Mutating an antibody Fv against a MarR family regulator

The surface that the antibody Fv covered on its target, a MarR family transcriptional regulator from Thermoprotei, spanned helices, loops and a little strand, with hydrophobic patches lying among charged side chains. All structures and binding outcomes here are computed predictions, with no affinity measurements behind them.

Target sequence, possibly a single domain of the protein: MLDEEFEVLYEVLLYPSINVNKLYQSLSGKISKVKLISLIKRLSDLGLIRTVRDPRHKQRIMLFLREDIQALAQRFLIEPINDKGRDVVKEAERLIRSYMEVASSVRDPVAKEFLKKLVTVEVDRLLSLVM

Starting Fv: VH: QVQLTESGPGLVAPSQSLSITCTVSGFGLTKYDIHWVRQPPGKGLEWLVVIDRDGEADYNSALKSRLSISKDNSKSQVFLKMNSLQTDDTAMYYCARLPNFAYWGQGTTLTVSS VL: DIELTQSPATLSVTPGDSVSLSCRASQSISYFAHWYQQKSHESPRLLIKYAWVSVSGIPSRFSGSGSGTDFTLSINSVETEDFGMYFCQQDLFPYRTFGGGTKLEIK

Backbone model:
């Protein structure tokens, strides 16, 4: 999974229903608009995201992760707050154990690849909070 | 730590305007949406408005004609204004960041009374 | 707009009972339903996100289920600290809708 593909999926995970223009603004320092449109099409073709027209603003395209992926991936999100009471080792262990439990039930190799990269990124964020 | 704090006038006469400020800390307004929700005494939660990270807003359709929202990213403040207040606008007013990760302010009480 | 109907309006229980609270949407909201608890004189607290996803720090006796239009919050073996209001909320679109709430009280 390309880093840019992951960045798109991660932003949609954090902000379900995000429209394409807002997604671009979040990623404009990392991804050009032309490339973003291409990534959205590729991720939609892979079945990882879907597009829905905003019923209040029908020229806006909203983005959602596939519902099962959204629900499973929410378990791995961590709060990026440096809290002195935080047990980083225990939290990292929880993330890895949760992935191993979920990975056995996820049959889609593309969805599994996303969840694996998500856990890796979240563990890295935990480690960065203490450094 | 993430914190949201509402401040407002407390007591306002009917037909006047409300102005409430939400001050946030522990995160920046350039990446997160802020919602306003009110709760009349003894009643449920009523969503009012969201202001997104770009400063664009979506309003409760029933209240849209009376609501406006703005923010100052550099001051970490969100401003809610409601015009033409009536006694049934009496409520606790909350600002919140929802849902990833969910944080609510403690709320500020508005009483609309003559 | 999407309307959420919660039932029952009030649920009177004895500690130790297991209960279910219902939330019904006027149209499909997929998995985009969340549950909040609000105790007297407190701000709402998120219990369950995305229909069934547990929130860190929430007791395991709280669980969620459902998709589409029908959602359930289950509390296994109610404890005395569980009294209060319970609200469901949708966020399929940028605007939010809350249900009218269910009051959980001691019998």
């Amino acid at each position: 999974m390309l880093d840019e593909e992951f960045e798109v999926l991660y932003e949609v995970l954090l902000y379900p229903s995000i429209n394409v223009n807002k997604l671009y603004q979040s990623l404009s320092g990392k991804i050009s608009k032309v490339k973003l449109i291409s990534l959205i099409k590729r991720l939609s073709d892979l079945g990882l995201i879907r597009t829905v027209r905003d019923p209040r603003h029908k020229q806006r395209i909203m983005l959602f992760l596939r519902e099962d992926i959204q629900a499973l991936a929410q378990r791995f999100l961590i709060e990026p707050i440096n809290d002195k009471g935080r047990d980083v080792v225990k939290e990292a262990e929880r993330l890895i154990r949760s992935y191993m439990e979920v990975a056995s039930s996820v049959r889609d190799p593309v969805a599994k690849e996303f969840l694996k990269k998500l856990v890796t990124v979240e563990v890295d964020r935990l480690l960065s909070l203490v450094m | 730590q993430v914190q949201l704090t509402e401040s407002g006038p407390g007591l306002v006469a009917p037909s006047q305007s409300l102005s409430i400020t939400c001050t946030v800390s522990g995160f920046g307004l350039t990446k997160y949406d802020i919602h306003w929700v009110r709760q009349p005494p003894g009643k449920g939660l009523e969503w009012l408005v969201v202001i997104d990270r770009d400063g664009e807003a979506d309003y409760n359709s029933a209240l849209k004609s009376r609501l406006s929202i703005s923010k100052d990213n550099s001051k970490s403040q969100v401003f809610l204004k409601m015009n033409s207040l009536q006694t049934d606008d009496t409520a606790m007013y909350y600002c919140a960041r929802l849902p990833n990760f969910a944080y609510w302010g403690q709320g500020t009480t508005l009483t609309v009374s003559s | 707009d999407i309307e959420l109907t919660q039932s029952p309006a009030t649920l009177s229980v004895t500690p130790g009972d297991s209960v279910s609270l219902s939330c019904r949407a006027s149209q499909s909201i997929s998995y985009f339903a969340h549950w909040y608890q609000q105790k007297s004189h407190e701000s709402p607290r998120l219990l369950i996100k995305y229909a069934w996803v547990s929130v860190s720090g929430i007791p395991s006796r709280f669980s969620g289920s459902g998709s589409g239009t029908d959602f359930t919050l289950s509390i296994n073996s109610v404890e005395t600290e569980d009294f209060g209001m319970y609200f469901c909320q949708q966020d399929l679109f940028p605007y939010r809708t809350f249900g009218g709430g269910t009051k959980l009280e001691i019998k």

Numbering runs sequentially along each chain. Binder residues are marked VH or VL, and unmarked residues belong to the target. At the outset, VH CDR2 faced K22, VH CDR3 lay along the loop from L77 to E79, and VL covered P16, F64 and the helical stretch from E67 to R75. The starting Fv was the first running best.

1. The first trial changed F to Y at VL position 32, where the phenylalanine in CDR1 rested against P16 and F64. Against the target, the mutation made for a binder of essentially unchanged predicted strength. Tyrosine kept both contacts, so the ring apparently did the work and the hydroxyl added little. The mutation was not kept.

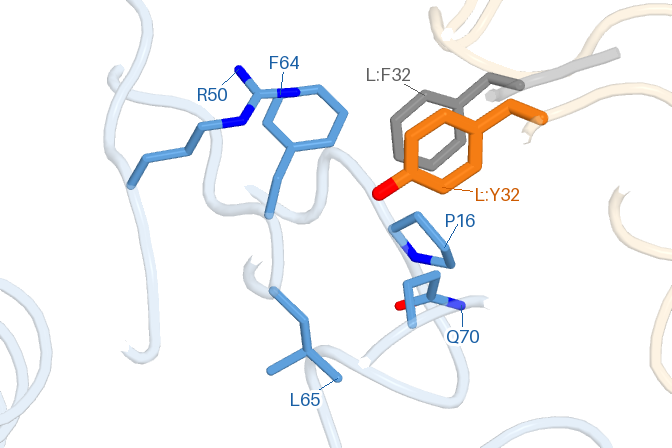
VL F32Y near P16, F64 and Q70, with the old side chain in gray, the new one in orange and target residues in blue. Here and below, any dashes link polar atoms that lie close in one sampled model; the text counts only contacts that most of the models share.

2. N to D at VH position 100 was combined with F to Y at VL position 32. The asparagine in CDR3 had grazed L13, L14, Q74 and L77, while the phenylalanine lay against P16 and F64. The variant was predicted to perform far worse than the running best and was dropped. No reliable bound arrangement emerged. Because the tyrosine alone had been neutral, the aspartate was the likely cause, perhaps because a charge is costly to bury among leucines.

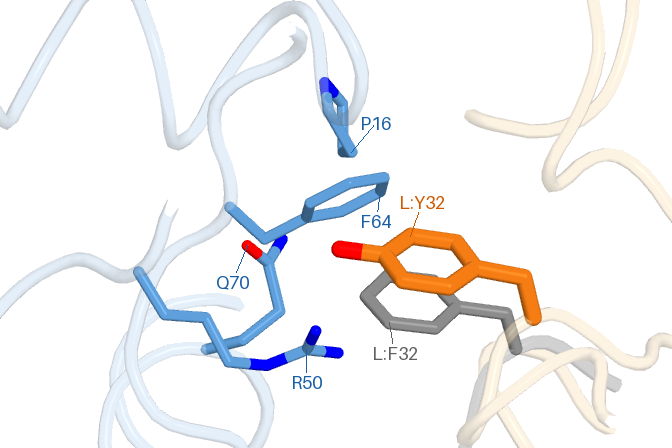
VL F32Y with target P16, R50, F64 and Q70.

3. D to N at VH position 52 was paired with S to N at VL position 30. The aspartate had formed a salt bridge with K22, and the serine a hydrogen bond with E67. What the pair produced was practically unaltered predicted binding, and neither was kept. Both asparagines only brushed those partners, and the backbone hydrogen bond from VH Y59 to R56 disappeared. VH D54 took up a salt bridge with K22, which may have compensated.

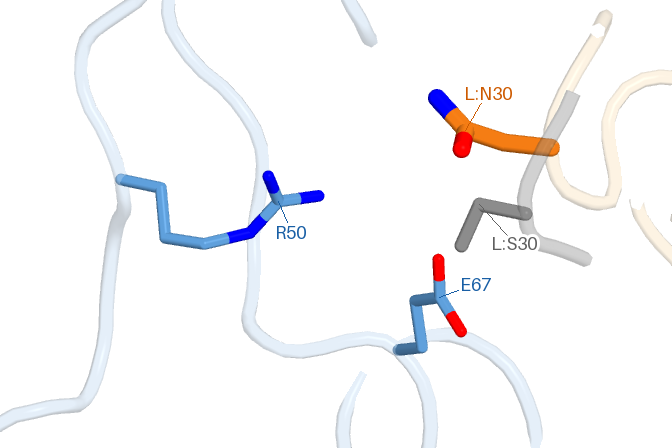
VL S30N with target R50 and E67.

4. This trial changed Y to W at VH position 103 and Y to R at VL position 31. The VH tyrosine had hydrogen-bonded to E79, and the VL tyrosine had leaned on E67. The mutations made for a binder of about the same predicted strength and were set aside. Tryptophan found no lasting contact, and arginine only skimmed E67, D68 and A71. Neither tyrosine seemed essential, although new bonds from VH D54 to K22 and from VH N100 to the L14 backbone may have masked a loss.

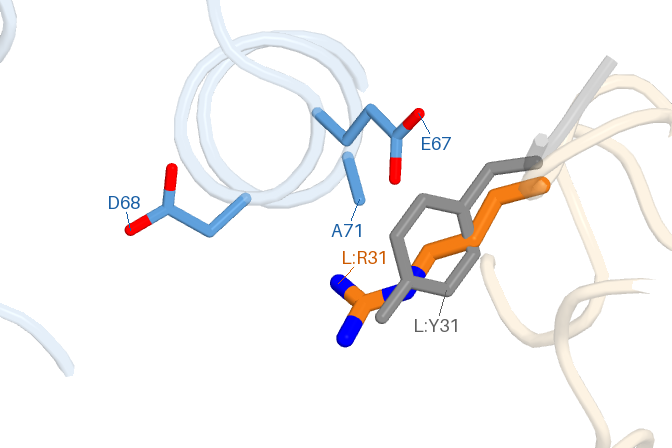
VL Y31R with target E67, D68 and A71.

5. Y to D at VH position 32 accompanied Y to V at VH position 59. The first tyrosine had lightly touched Y15, and the second had bonded to R56 through a backbone hydrogen bond. In the prediction, the variant performed on par with the running best, which stayed in place. Aspartate made no persistent contact, while valine preserved the bond to R56. That interaction evidently did not need an aromatic side chain.

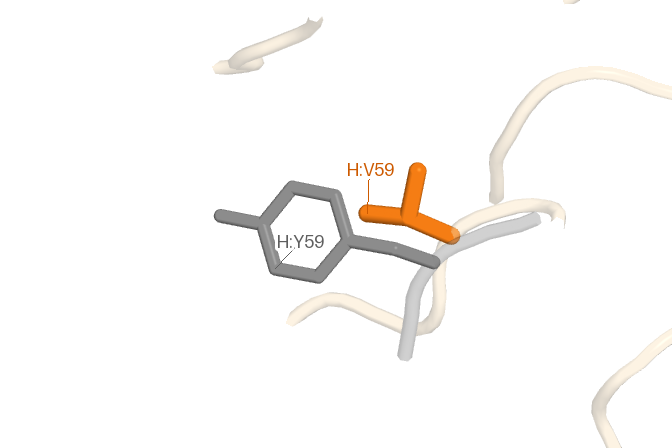
VH Y59V, with no target residue near enough to be drawn.

6. N to L at VH position 100 was made together with F to N at VH position 101. The asparagine had sat loosely beside L13, L14, Q74 and L77, and the phenylalanine had covered L77, I78 and E79. The result was much weaker predicted binding, and the pair was rejected. The Fv could no longer be placed on the target with confidence. Removing the ring from a partly hydrophobic loop was a plausible cause, but the two mutations could not be judged separately.

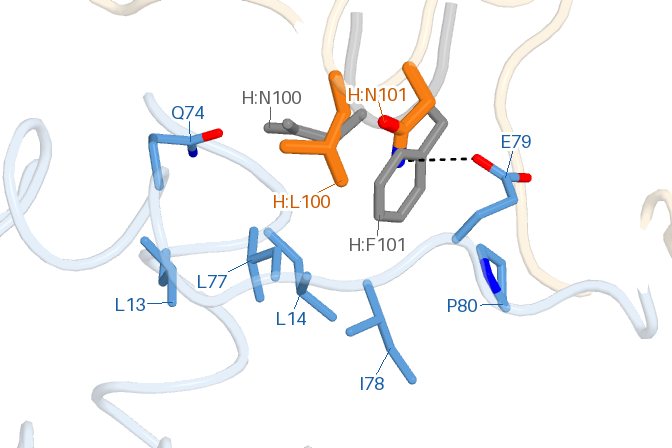
VH N100L and F101N with target L13, L14, Q74 and L77 to P80.

7. The mutations were E to N at VH position 56 and D to P at VH position 58. The glutamate had formed a salt bridge with K22, and the aspartate had just reached H57. Together they made for a worse predicted binder and were discarded. Asparagine retained only a faint contact with K22, and proline had no stable partner. Losing two acids near a basic surface may have hurt, as may the constraint that proline puts on the backbone.

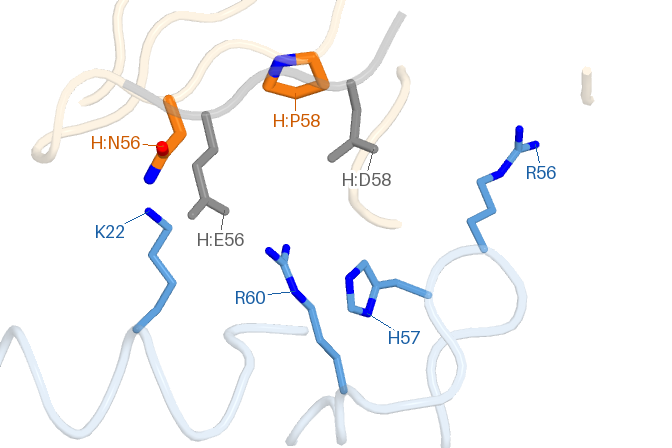
VH E56N and D58P with target K22, R56, H57 and R60.

8. Y to M at VL position 50 was paired with F to L at VL position 93. The tyrosine had contacted P16 and Q74, and the phenylalanine P55 and M62. The variant was computed to perform about as well as the running best and was not adopted. Methionine lay against Q70 and Q74, leucine kept P55, and VL P94 took over the contact with M62. Nonaromatic hydrophobic side chains seemed adequate here.

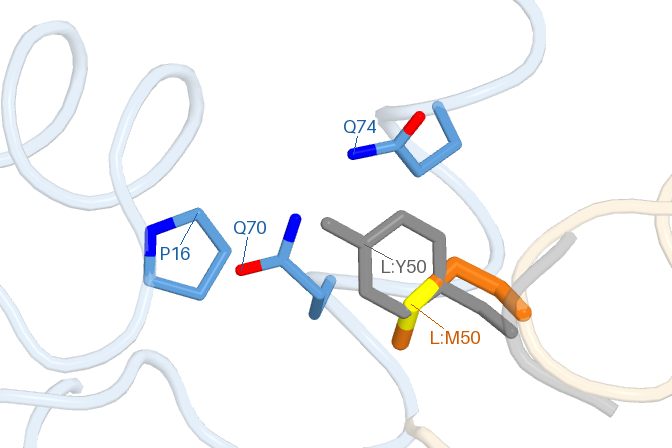
VL Y50M with target P16, Q70 and Q74.

9. Y to F at VH position 32 was combined with F to T at VH position 101. The tyrosine had been at the fringe of Y15, and the phenylalanine had lain across L77 to E79. What they produced was far weaker predicted binding, so both were dropped. Neither new residue held a contact. Despite some gains elsewhere, the VH E56 salt bridge to K22, the VH R97 salt bridge to E79 and the VH V2 contact with I81 were lost. Since VH position 32 had tolerated a more drastic change in trial 5, the small threonine was the likelier cause.

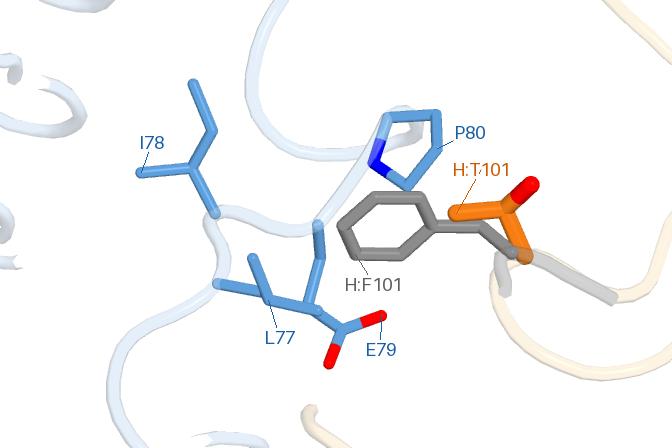
VH F101T with target L77, I78, E79 and P80.

10. F to R at VH position 101 was tried with F to Y at VL position 32. The VH ring had covered L77 to E79, and the VL ring P16 and F64. The pair made for a binder of little-changed predicted strength and was not retained. Tyrosine kept the ring's contacts. Arginine hydrogen-bonded to Y10 and the I78 backbone, formed a salt bridge with E122 and lay against P80 and the like-charged R125, while its backbone bonded to E79. The same neighboring interactions were lost as in trial 9, which suggested that a long side chain with new partners could compensate where a short one could not.

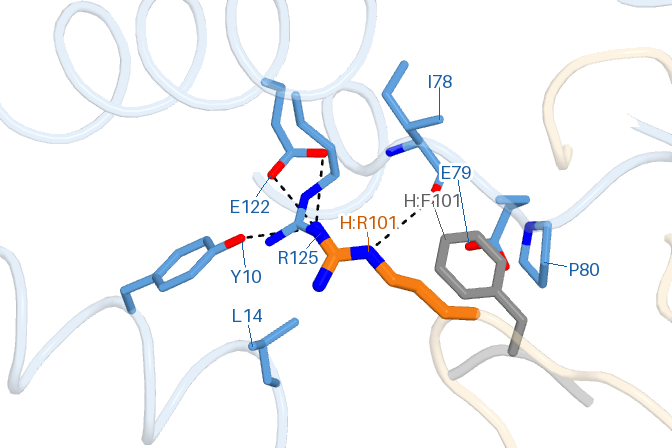
VH F101R with target Y10, I78, E79, P80, E122 and R125.

11. This trial changed L to K at VL position 92, where the CDR3 leucine contacted F64. The variant was predicted to perform better than the running best and replaced it. Lysine still lay against F64, presumably through its hydrocarbon stem, while VH R97 lost its salt bridge with E79. These contacts did not explain the gain, although a positive charge might suit the neighborhood of E67.

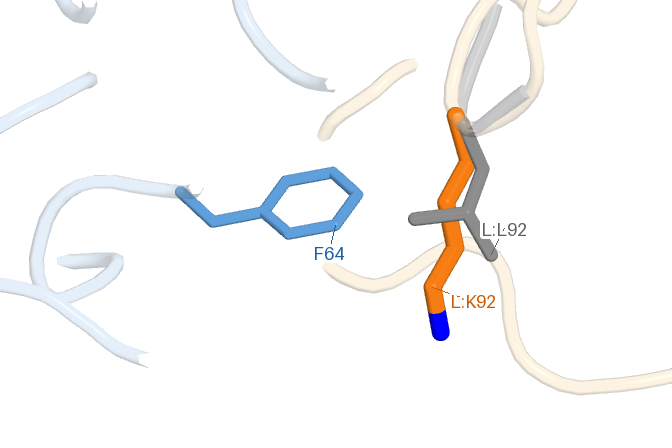
VL L92K with target F64.

12. P to L at VH position 99 was paired with Y to P at VL position 95. The proline had made no lasting contact, and the tyrosine had rested against R56. What the pair produced was tighter predicted binding, and both were carried forward. Leucine now met Y15, while the new proline only grazed R56. VH D33 gained a hydrogen bond to Y15 and VH N100 settled against L14, though VH R53 lost its bond to S26. Better coverage of L14 and Y15 was a likely reason, but neither mutation was tested alone.

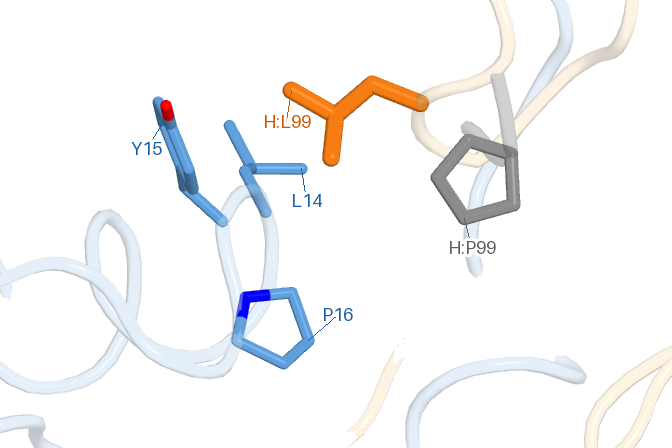
VH P99L with target L14, Y15 and P16.

13. D to F at VH position 54 accompanied S to E at VL position 30. The aspartate had only skirted K22, and the serine had hydrogen-bonded to E67. The mutations made for a better predicted binder, which became the running best. Phenylalanine spread across K22, Q25 and S26. Glutamate formed a salt bridge with R50 but sat close to the like-charged E67. A salt bridge that VL K92 had by then formed with E67 was lost, as were the VH D33 contacts with Y15. The ring's broader coverage may have helped, though the credit could not be divided.

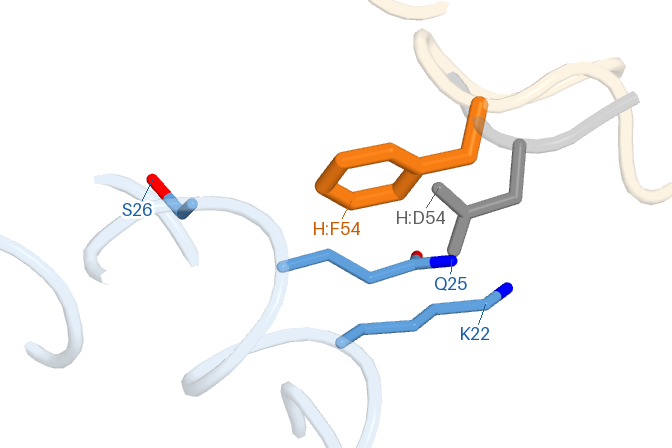
VH D54F with target K22, Q25 and S26.

14. Y to F at VH position 59 was combined with E to K at VL position 30. The tyrosine had made the backbone hydrogen bond to R56, and the glutamate had paired with R50 beside E67. The variant was modelled as performing on par with the running best and was left behind. Phenylalanine kept only a slight contact with R56, and lysine lay against E67 with no salt bridge. Tolerance of the charge reversal suggested that the bridge to R50 was dispensable, perhaps because repulsion from E67 offset it.

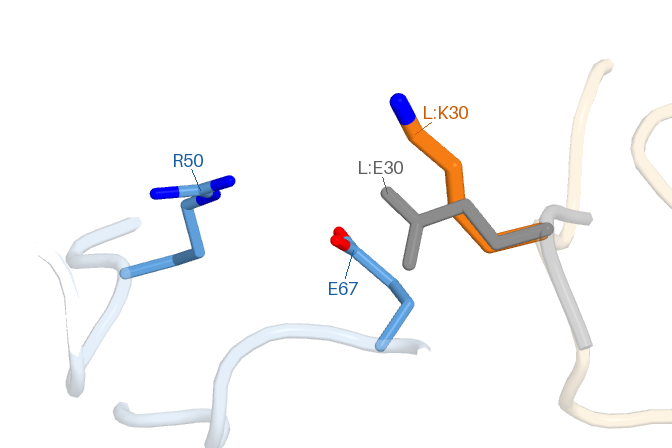
VL E30K with target R50 and E67.

15. The mutations were F to W at VH position 54 and Y to V at VL position 31. The phenylalanine had covered K22, Q25 and S26, and the tyrosine E67 and A71. They produced tighter predicted binding, and the variant became the running best. Tryptophan reached Y15 and I18 while retaining K22 and Q25. Valine kept only E67, to which VL S67 gained a hydrogen bond, and VL F93 lost touch with M62. The larger ring may have buried more hydrophobic surface, or the smaller valine may have let VL settle differently.

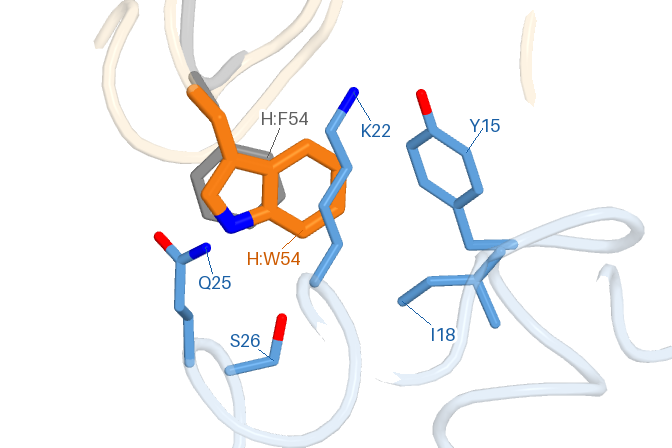
VH F54W with target Y15, I18, K22, Q25 and S26.

16. F to Y at VL position 32 was paired with S to L at VL position 54. The phenylalanine now contacted P16, F64 and Q70, while the serine had no regular partner. The mutations made for an essentially unchanged binder in the prediction, and neither was kept. Tyrosine reproduced the ring's contacts, and leucine did not engage the target, so apparently neither added anything useful.

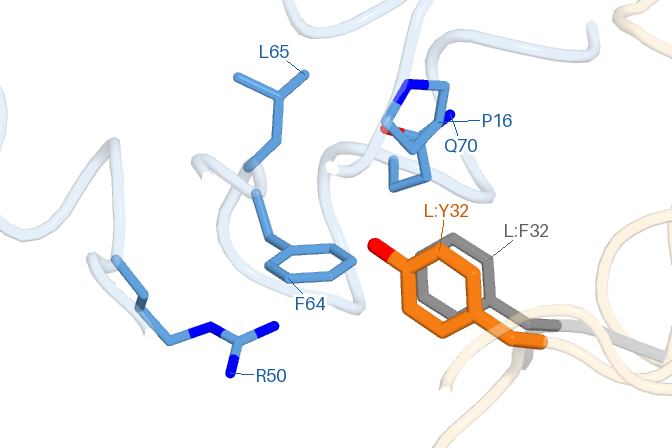
VL F32Y with target P16, F64 and Q70.

The best design overall came from trial 15 and carried VH D54W and P99L with VL S30E, Y31V, L92K and Y95P. It was predicted to bind far better than the starting Fv, and its interface was modelled with confidence.

Final Fv: VH: QVQLTESGPGLVAPSQSLSITCTVSGFGLTKYDIHWVRQPPGKGLEWLVVIDRWGEADYNSALKSRLSISKDNSKSQVFLKMNSLQTDDTAMYYCARLLNFAYWGQGTTLTVSS VL: DIELTQSPATLSVTPGDSVSLSCRASQSIEVFAHWYQQKSHESPRLLIKYAWVSVSGIPSRFSGSGSGTDFTLSINSVETEDFGMYFCQQDKFPPRTFGGGTKLEIK

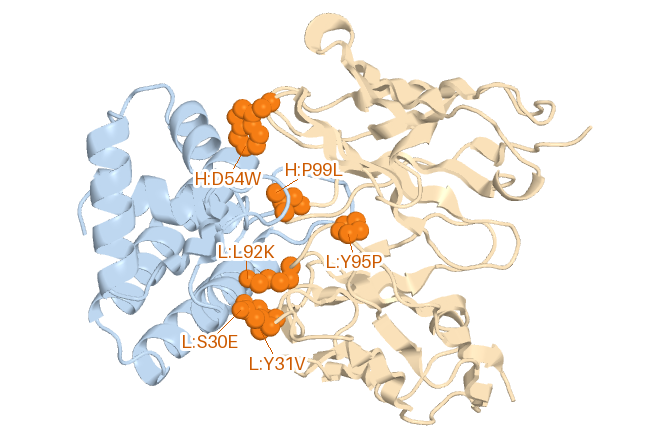
The whole final complex, with the target in pale blue, the binder in pale orange and side chains that differ from the start as orange spheres.

Against this target, the predictions favored covering the patch at L14, Y15 and I18 with leucine at VH position 99 and a large aromatic at VH position 54, although each arrived with a second mutation. They favored a large side chain at VH position 101, phenylalanine or arginine, against the loop from L77 to P80. Beside it, asparagine at VH position 100 supplied neutral hydrogen bonds to Q74 and the L14 backbone. Acids at VH positions 56 and 58 suited K22, R56 and R60.

On VL, the predictions favored lysine over leucine at position 92 and accepted either phenylalanine or tyrosine at position 32 against P16 and F64. VL K49, Y50, W52 and V53 covered the helix from Q70 to R75, while VL position 30 showed no clear charge preference. The changes to avoid, as predicted, were an acid at VH position 100, a small polar residue at VH position 101, and the combination of asparagine at VH position 56 with proline at VH position 58.